Target, a winged helix-turn-helix domain-containing protein from Bradyrhizobium (possibly one domain of it): MLRRPRLLAPSVLSLGNVELHLGSNEAVVADTKILLRRREALILGALLMRRDRVITRAALIEEIYGFDDEIESNTLEAQVSRLRKKLLELGGDVEIRSMRGIGYILRLAPPR
Starting binder, an 82-residue minibinder: PSLRDILMAITERRIARLERRLDALNRIKEENEEAIAAAPAGSQQHQQLQQRQRRLNGILAALYALNNDLYNDLYEARDMPQ

Every structure and every outcome described here comes from a model's prediction; none was measured in an experiment.

The modelled site on the target combines a helical face (E77, A78, S81, R84, K85, L88), strand residues (V94 to S98, and Y104) and loops (E72 to N74, R100, and A109 to R112). It is rich in charge of both signs, with small greasy patches at L88 and around A109 and P110.

The binder meets it with two helices. On helix 1, binder K29 forms a salt bridge with target E72. On helix 2, binder Y64 lies against N74, E77, A78 and S81, Y71 rests on R84, and Y75 covers E95, I96 and R97. Binder R78 pairs with E95, and D79 pairs with R97 while sitting close to the like-charged E95. The starting binder is the first incumbent, and each variant is compared with the incumbent of its moment.

Variant 1: E12R and Q53H

True or false: the variant with E12R on helix 1 and Q53H on helix 2 is predicted to bind the target less tightly than the incumbent does.

Prediction: False; it binds far more tightly. Neither original residue has a steady target contact. R12 now lies against target L88, while H53 still touches nothing steadily. Arginine's long carbon chain can cover a greasy residue, which may explain part of the gain, but the two changes are not separated. Both are carried forward.

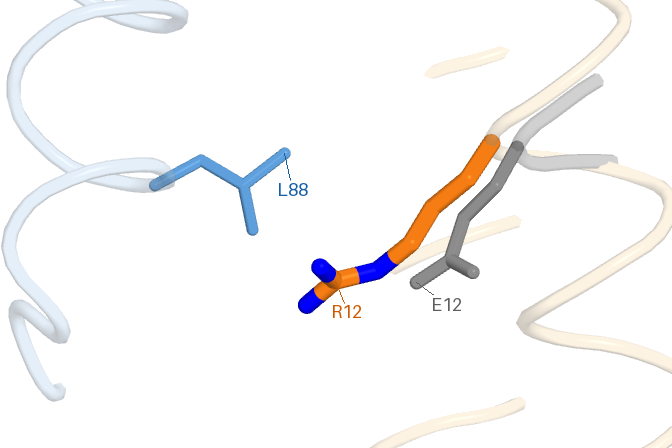
Close-up of E12R with target L88; the old side chain is gray, the new one orange and the target's residue blue. Dashes in these pictures mark polar contacts in a single prediction; the text follows the consensus of the predictions, so the two can differ.

Variant 2: R4E and L74P

If R4E and L74P were adopted together, would they be worth keeping for predicted binding?

Prediction: No, binding declines sharply. In the incumbent, R4 sits near the like-charged target R112, and L74 rests on L88. The variant gives no trustworthy pose, so its new contacts cannot be read. Proline tends to disrupt a helix, and L74 is within helix 2, so that is a likely cause, though not an isolated one. The incumbent stays.

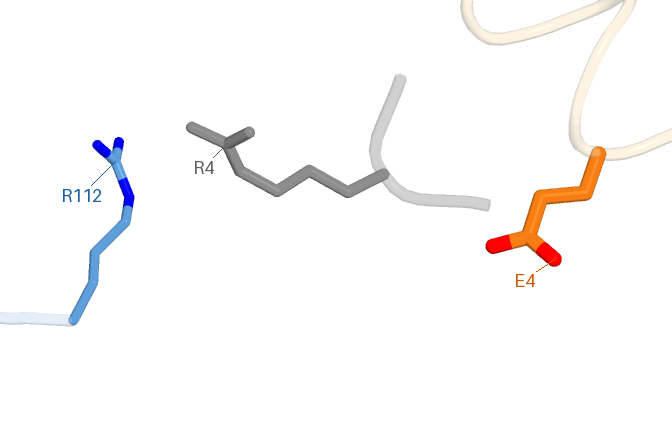
Close-up of R4E near target R112, with the variant laid onto the earlier design's pose.

Variant 3: Y75E

If Y75E were made, would you expect a stronger or weaker binder?

Prediction: Weaker, by a large margin. Binder Y75 covers target E95, I96 and R97 and hydrogen-bonds to the backbone of I96. With glutamate, the model no longer settles on a binding pose. The likely reason is the loss of a broad aromatic ring in exchange for a negative charge near E95. Y75 remains.

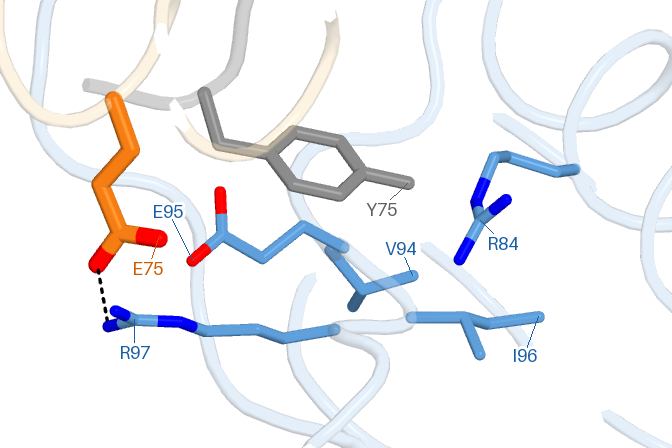
Close-up of Y75E with target R84, V94, E95, I96 and R97.

Variant 4: E19R and K29Y

Do E19R and K29Y, both on helix 1, bring about stronger predicted binding than that of the incumbent?

Prediction: No, binding weakens greatly. E19 only grazes target S81 and K85, whereas K29 holds a salt bridge with E72. The variant's pose is too uncertain to interpret. Tyrosine cannot replace lysine's positive charge opposite E72, a plausible cause, but E19R also places a positive charge near K85. Neither change is kept.

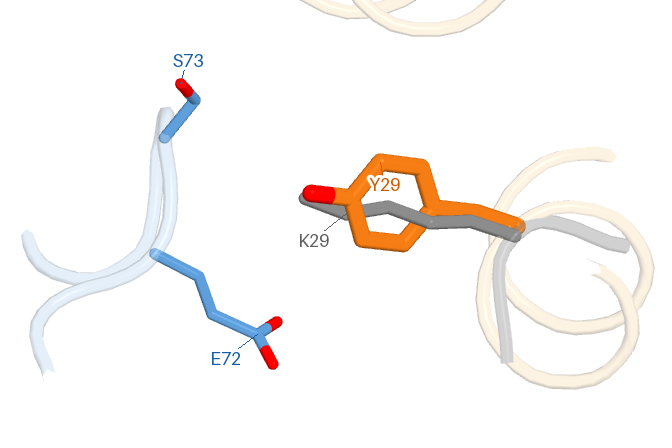
Close-up of K29Y near target E72 and S73, with the variant laid onto the earlier design's pose.

Variant 5: N68D and Y75F

Would N68D and Y75F together be expected to tighten or loosen the grip on the target?

Prediction: Loosen it, plainly but not drastically. D68 keeps its contacts with target S98 and Y104 and turns the hydrogen bond to R84 into a salt bridge. F75 still covers E95 and R97 but loses I96, including the hydrogen bond to its backbone. That loss may outweigh the new charge pair, although the pair of changes cannot settle it. The incumbent holds.

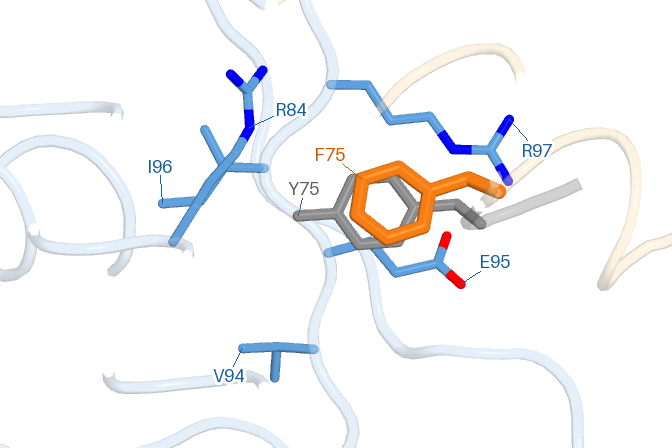
Close-up of Y75F with target R84, V94, E95, I96 and R97.

Variant 6: R78Q and D79V

True or false: the variant with R78Q and D79V is predicted to bind less tightly than the incumbent does.

Prediction: True, it binds less tightly. The side chain of R78 pairs with target E95 and hydrogen-bonds to the backbone of G92 and V94; Q78 merely brushes E95. V79 still rests on P110 but gives up D79's salt bridge with R97. Losing charged partners on both sides is a reasonable explanation, with the blame unassigned. Both original residues stay.

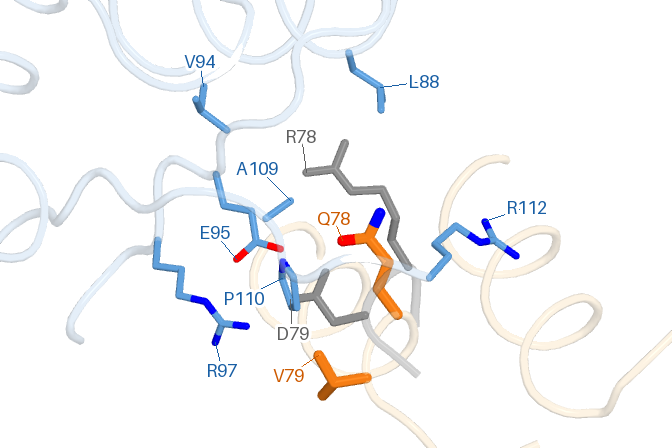
Close-up of R78Q and D79V with target L88, V94, E95, R97, A109, P110 and R112.

Variant 7: Y75K

If Y75K were adopted, would it be worth keeping for predicted binding?

Prediction: No, binding falls a long way. Tyrosine's contacts with target E95, I96 and R97 are replaced by a pose the model cannot place with confidence. Lysine could in principle attract E95, yet it fares as badly as glutamate did here. This suggests that an aromatic ring matters more at 75 than either charge. Y75 stays.

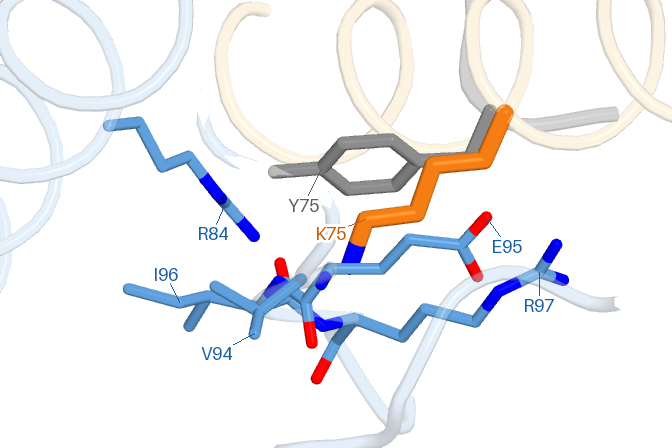
Close-up of Y75K near target R84, V94, E95, I96 and R97, with the variant laid onto the earlier design's pose.

Variant 8: R78K

If R78K were made, would you expect a stronger or weaker binder?

Prediction: Weaker. The positive charge survives, but the contacts do not: K78 makes only marginal contact with target E95 and A109, without arginine's salt bridge to E95 or its hydrogen bonds to the backbone of G92 and V94. Arginine can form more hydrogen bonds than lysine, which probably matters here. R78 is retained.

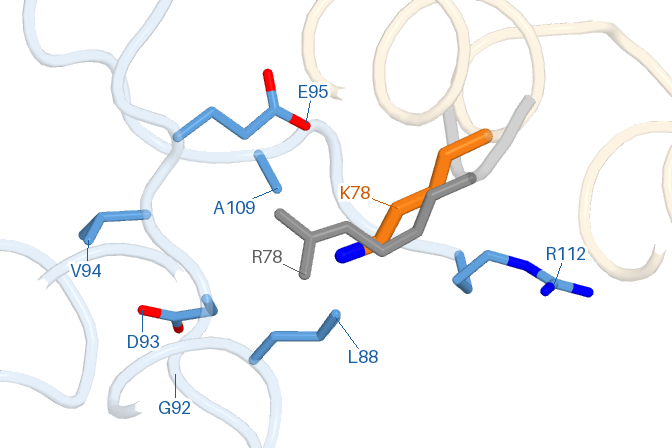
Close-up of R78K with target L88, G92, D93, V94, E95, A109 and R112.

Variant 9: N68Y

Does N68Y bring about stronger predicted binding than that of the incumbent?

Prediction: No, binding weakens greatly. N68 hydrogen-bonds to target R84 and Y104 and lies against S98. With tyrosine, no dependable pose emerges. A much bulkier side chain may simply not fit where asparagine does. The incumbent is unchanged.

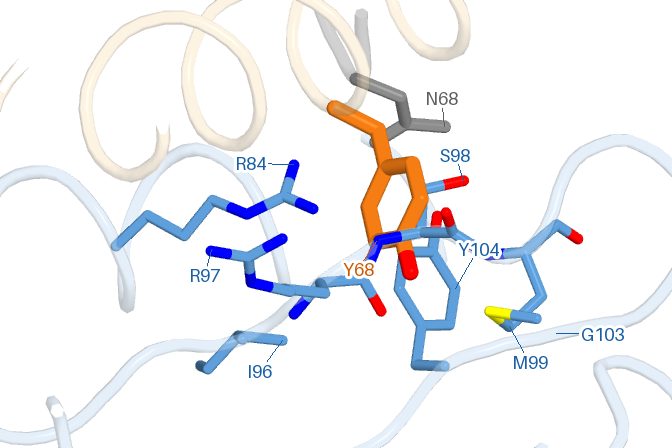
Close-up of N68Y near target R84, I96, R97, S98, M99, G103 and Y104, with the variant laid onto the earlier design's pose.

Variant 10: A65D

Would A65D, on helix 2, be expected to tighten or loosen the grip on the target?

Prediction: Tighten it. A65 has no steady target contact, and D65 comes only just within reach of target R100. Opposite charges may help, but so slight a contact explains the gain only in part. D65 joins the incumbent.

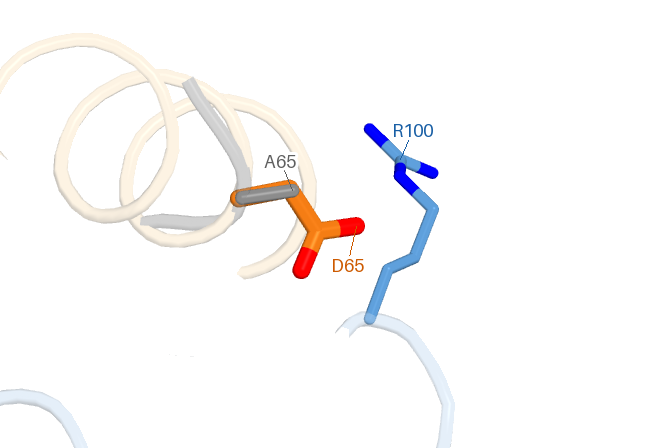
Close-up of A65D with target R100.

Variant 11: Y75F

True or false: the Y75F variant, now tested alone, is predicted to bind less tightly than the incumbent does.

Prediction: True, it binds less tightly. F75 keeps target E95 and R97 but loses I96 and the hydrogen bond to its backbone. Nearby, R78 gives up its hydrogen bonds to the backbone of G92 and V94. The missing hydroxyl is the only chemical difference, so lost polar contact is the likely cause. Y75 remains.

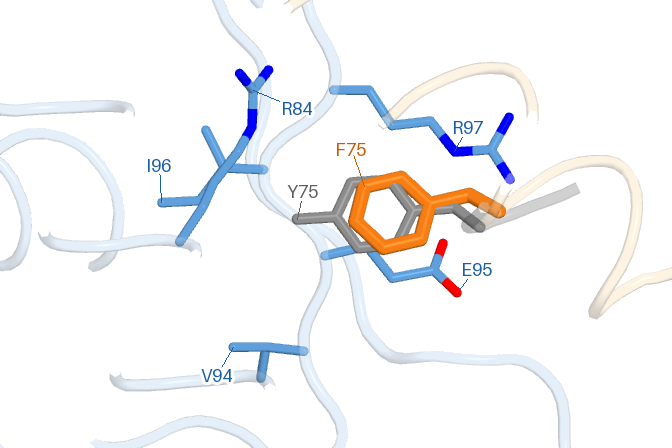
Close-up of Y75F with target R84, V94, E95, I96 and R97.

Variant 12: Y71D and R78T

If Y71D and R78T were adopted together, would they be worth keeping for predicted binding?

Prediction: No, binding declines severely. Y71 rests on target R84, and R78 pairs with E95. The model finds no reliable pose for the variant. Threonine is too short and uncharged to replace arginine, and aspartate lacks tyrosine's ring; either could be responsible. Both changes are dropped.

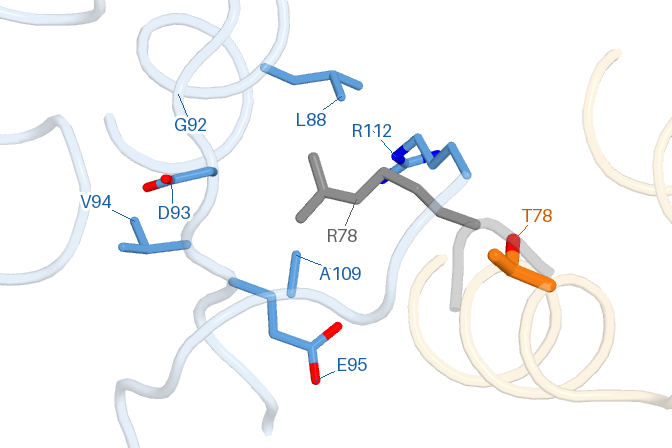
Close-up of R78T with target L88, G92, D93, V94, E95, A109 and R112.

Variant 13: E76T and D79N

If E76T and D79N were made, would you expect a stronger or weaker binder?

Prediction: Weaker. E76 and D79 both form salt bridges with target R97. T76 keeps only a hydrogen bond to R97, while N79 bonds to E95 and still meets P110. Binder R12 also loses L88. Removing both negative partners of R97 at once may be the cost. The incumbent stands.

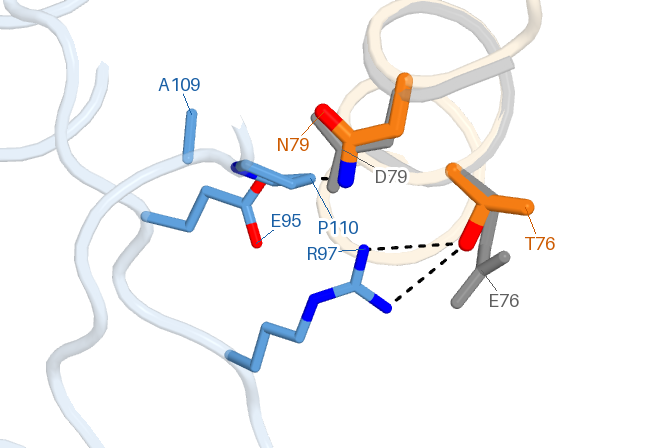
Close-up of E76T and D79N with target E95, R97, A109 and P110.

Variant 14: Y75F and D79A

Do Y75F and D79A together bring about stronger predicted binding than that of the incumbent?

Prediction: Yes, stronger binding results. F75 now covers target E95, A109 and P110, and A79 stays against P110. D79's salt bridge with R97 is gone, but so is its negative charge beside E95. Y71 also reaches L88. Since Y75F alone weakens predicted binding, the benefit depends on its new setting, perhaps a greasier one. D79A alone is untested. Both changes are carried forward.

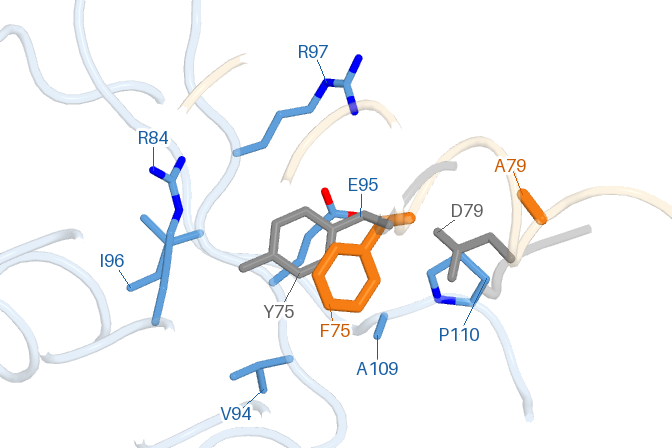
Close-up of Y75F and D79A with target R84, V94, E95, I96, R97, A109 and P110.

Variant 15: H53F and F75N

Would H53F and F75N together be expected to tighten or loosen the grip on the target?

Prediction: Loosen it, drastically. H53 now hydrogen-bonds to target E72, and F75 covers E95, A109 and P110. The variant yields no pose worth reading. Asparagine offers no aromatic surface at 75, a likely problem, though H53F may contribute. H53 and F75 stay.

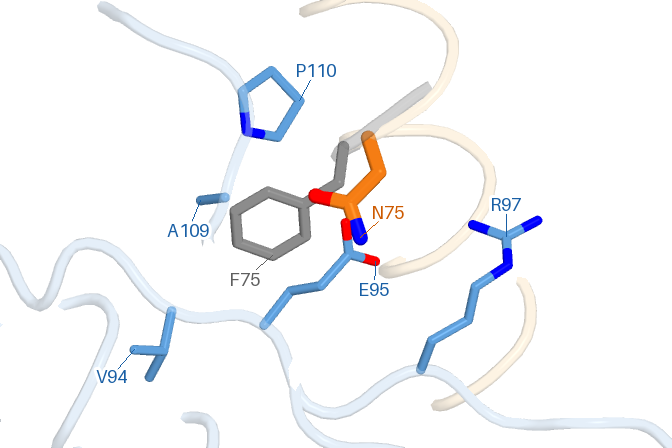
Close-up of F75N near target V94, E95, R97, A109 and P110, with the variant laid onto the earlier design's pose.

Variant 16: A61P and N72S

True or false: the variant with A61P and N72S is predicted to bind less tightly than the incumbent does.

Prediction: True, and by a wide margin. A61 makes only a glancing contact with target N74, while N72 lies on R97 and hydrogen-bonds to the backbone of S98. The variant's pose cannot be trusted. Proline within helix 2 is the likelier culprit, but the shorter serine is not cleared. The incumbent keeps its place.

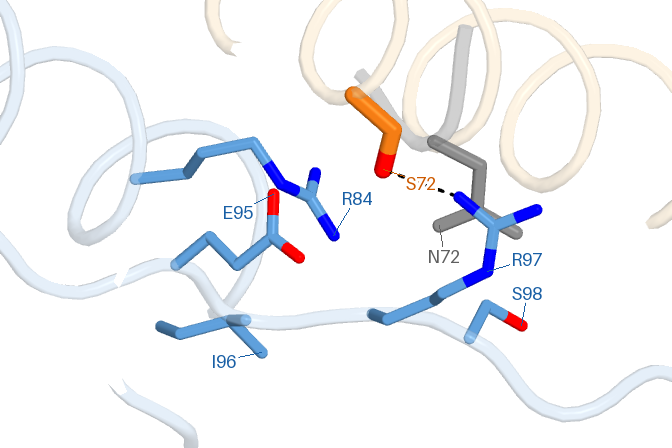
Close-up of N72S with target R84, E95, I96, R97 and S98.

Variant 17: K29N and E76L

If K29N and E76L were adopted together, would they be worth keeping for predicted binding?

Prediction: No, binding declines greatly. K29 pairs with target E72 and hydrogen-bonds to the backbone of S73; E76 pairs with R97. N29 and L76 make no steady contact at all. Two salt bridges vanish with the charges that formed them, the probable reason, though their shares are unknown. K29 and E76 remain.

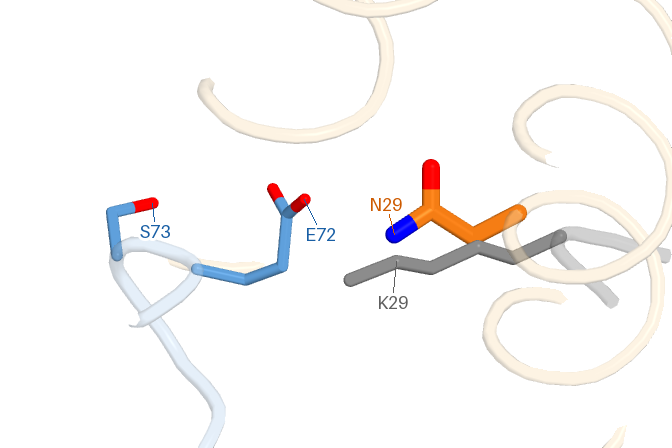
Close-up of K29N with target E72 and S73.

Variant 18: Y71W and R78E

If Y71W and R78E were made, would you expect a stronger or weaker binder?

Prediction: Weaker, by a large margin. W71 keeps target R84 and L88 and adds K85, so its contacts give no clear reason for the fall. R78 hydrogen-bonds to the backbone of P110 and lies against P110 and R112; E78 instead sits near the like-charged E95. That repulsion is the likelier cause, though the changes are not separated. Neither is kept.

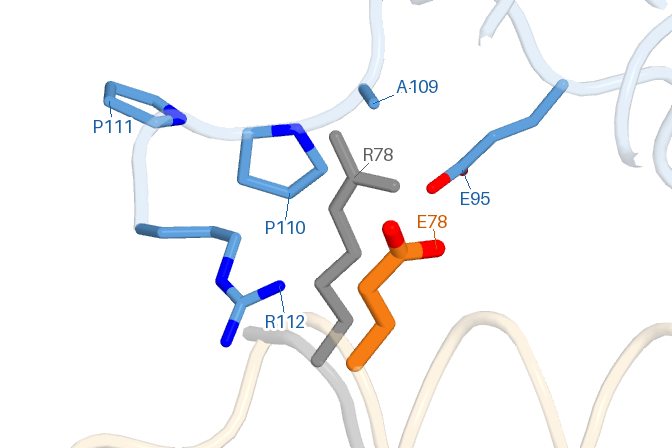
Close-up of R78E with target E95, A109, P110, P111 and R112.

The best design overall

The final incumbent carries E12R, Q53H, A65D, Y75F and D79A, and is predicted to bind far more strongly than the starting binder.
Final binder: PSLRDILMAITRRRIARLERRLDALNRIKEENEEAIAAAPAGSQQHQQLQQRHRRLNGILAALYDLNNDLYNDLFEARAMPQ

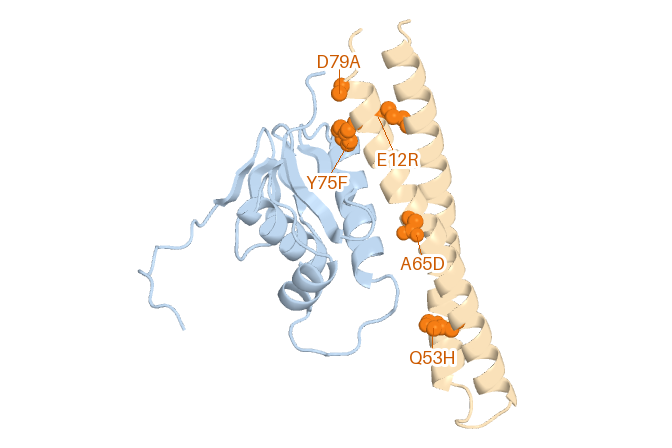
The whole final complex, with the target pale blue, the binder pale orange and the side chains that differ from the start shown as orange spheres.

What this target wants from a binder

The predictions favor matching charge where the target is charged and keeping aromatic cover over its strand and loop edge.

On helix 1, position 29 favors lysine opposite target E72; tyrosine and asparagine both fare far worse, though each came with another change. Arginine at 12 can cover L88, but its gain arrived with Q53H.

On helix 2, position 75 needs an aromatic ring: glutamate and lysine fail alone, and asparagine fails in a pair. Tyrosine is favored beside D79, and phenylalanine works with A79. Position 78 favors arginine. Lysine alone is weaker, and glutamine, threonine and glutamate all sit in weaker pairs.

Position 68 favors compact asparagine over tyrosine, while aspartate there is unresolved. Glutamate at 76 suits R97, although its replacements were never tested alone. Aspartate at 65, near R100, helps by itself.

Avoid proline within helix 2, a caution drawn from two paired changes, and avoid negative charge close to E95. Judge neighbors together: Y75F is predicted to hurt in one setting and to belong to a better design in another.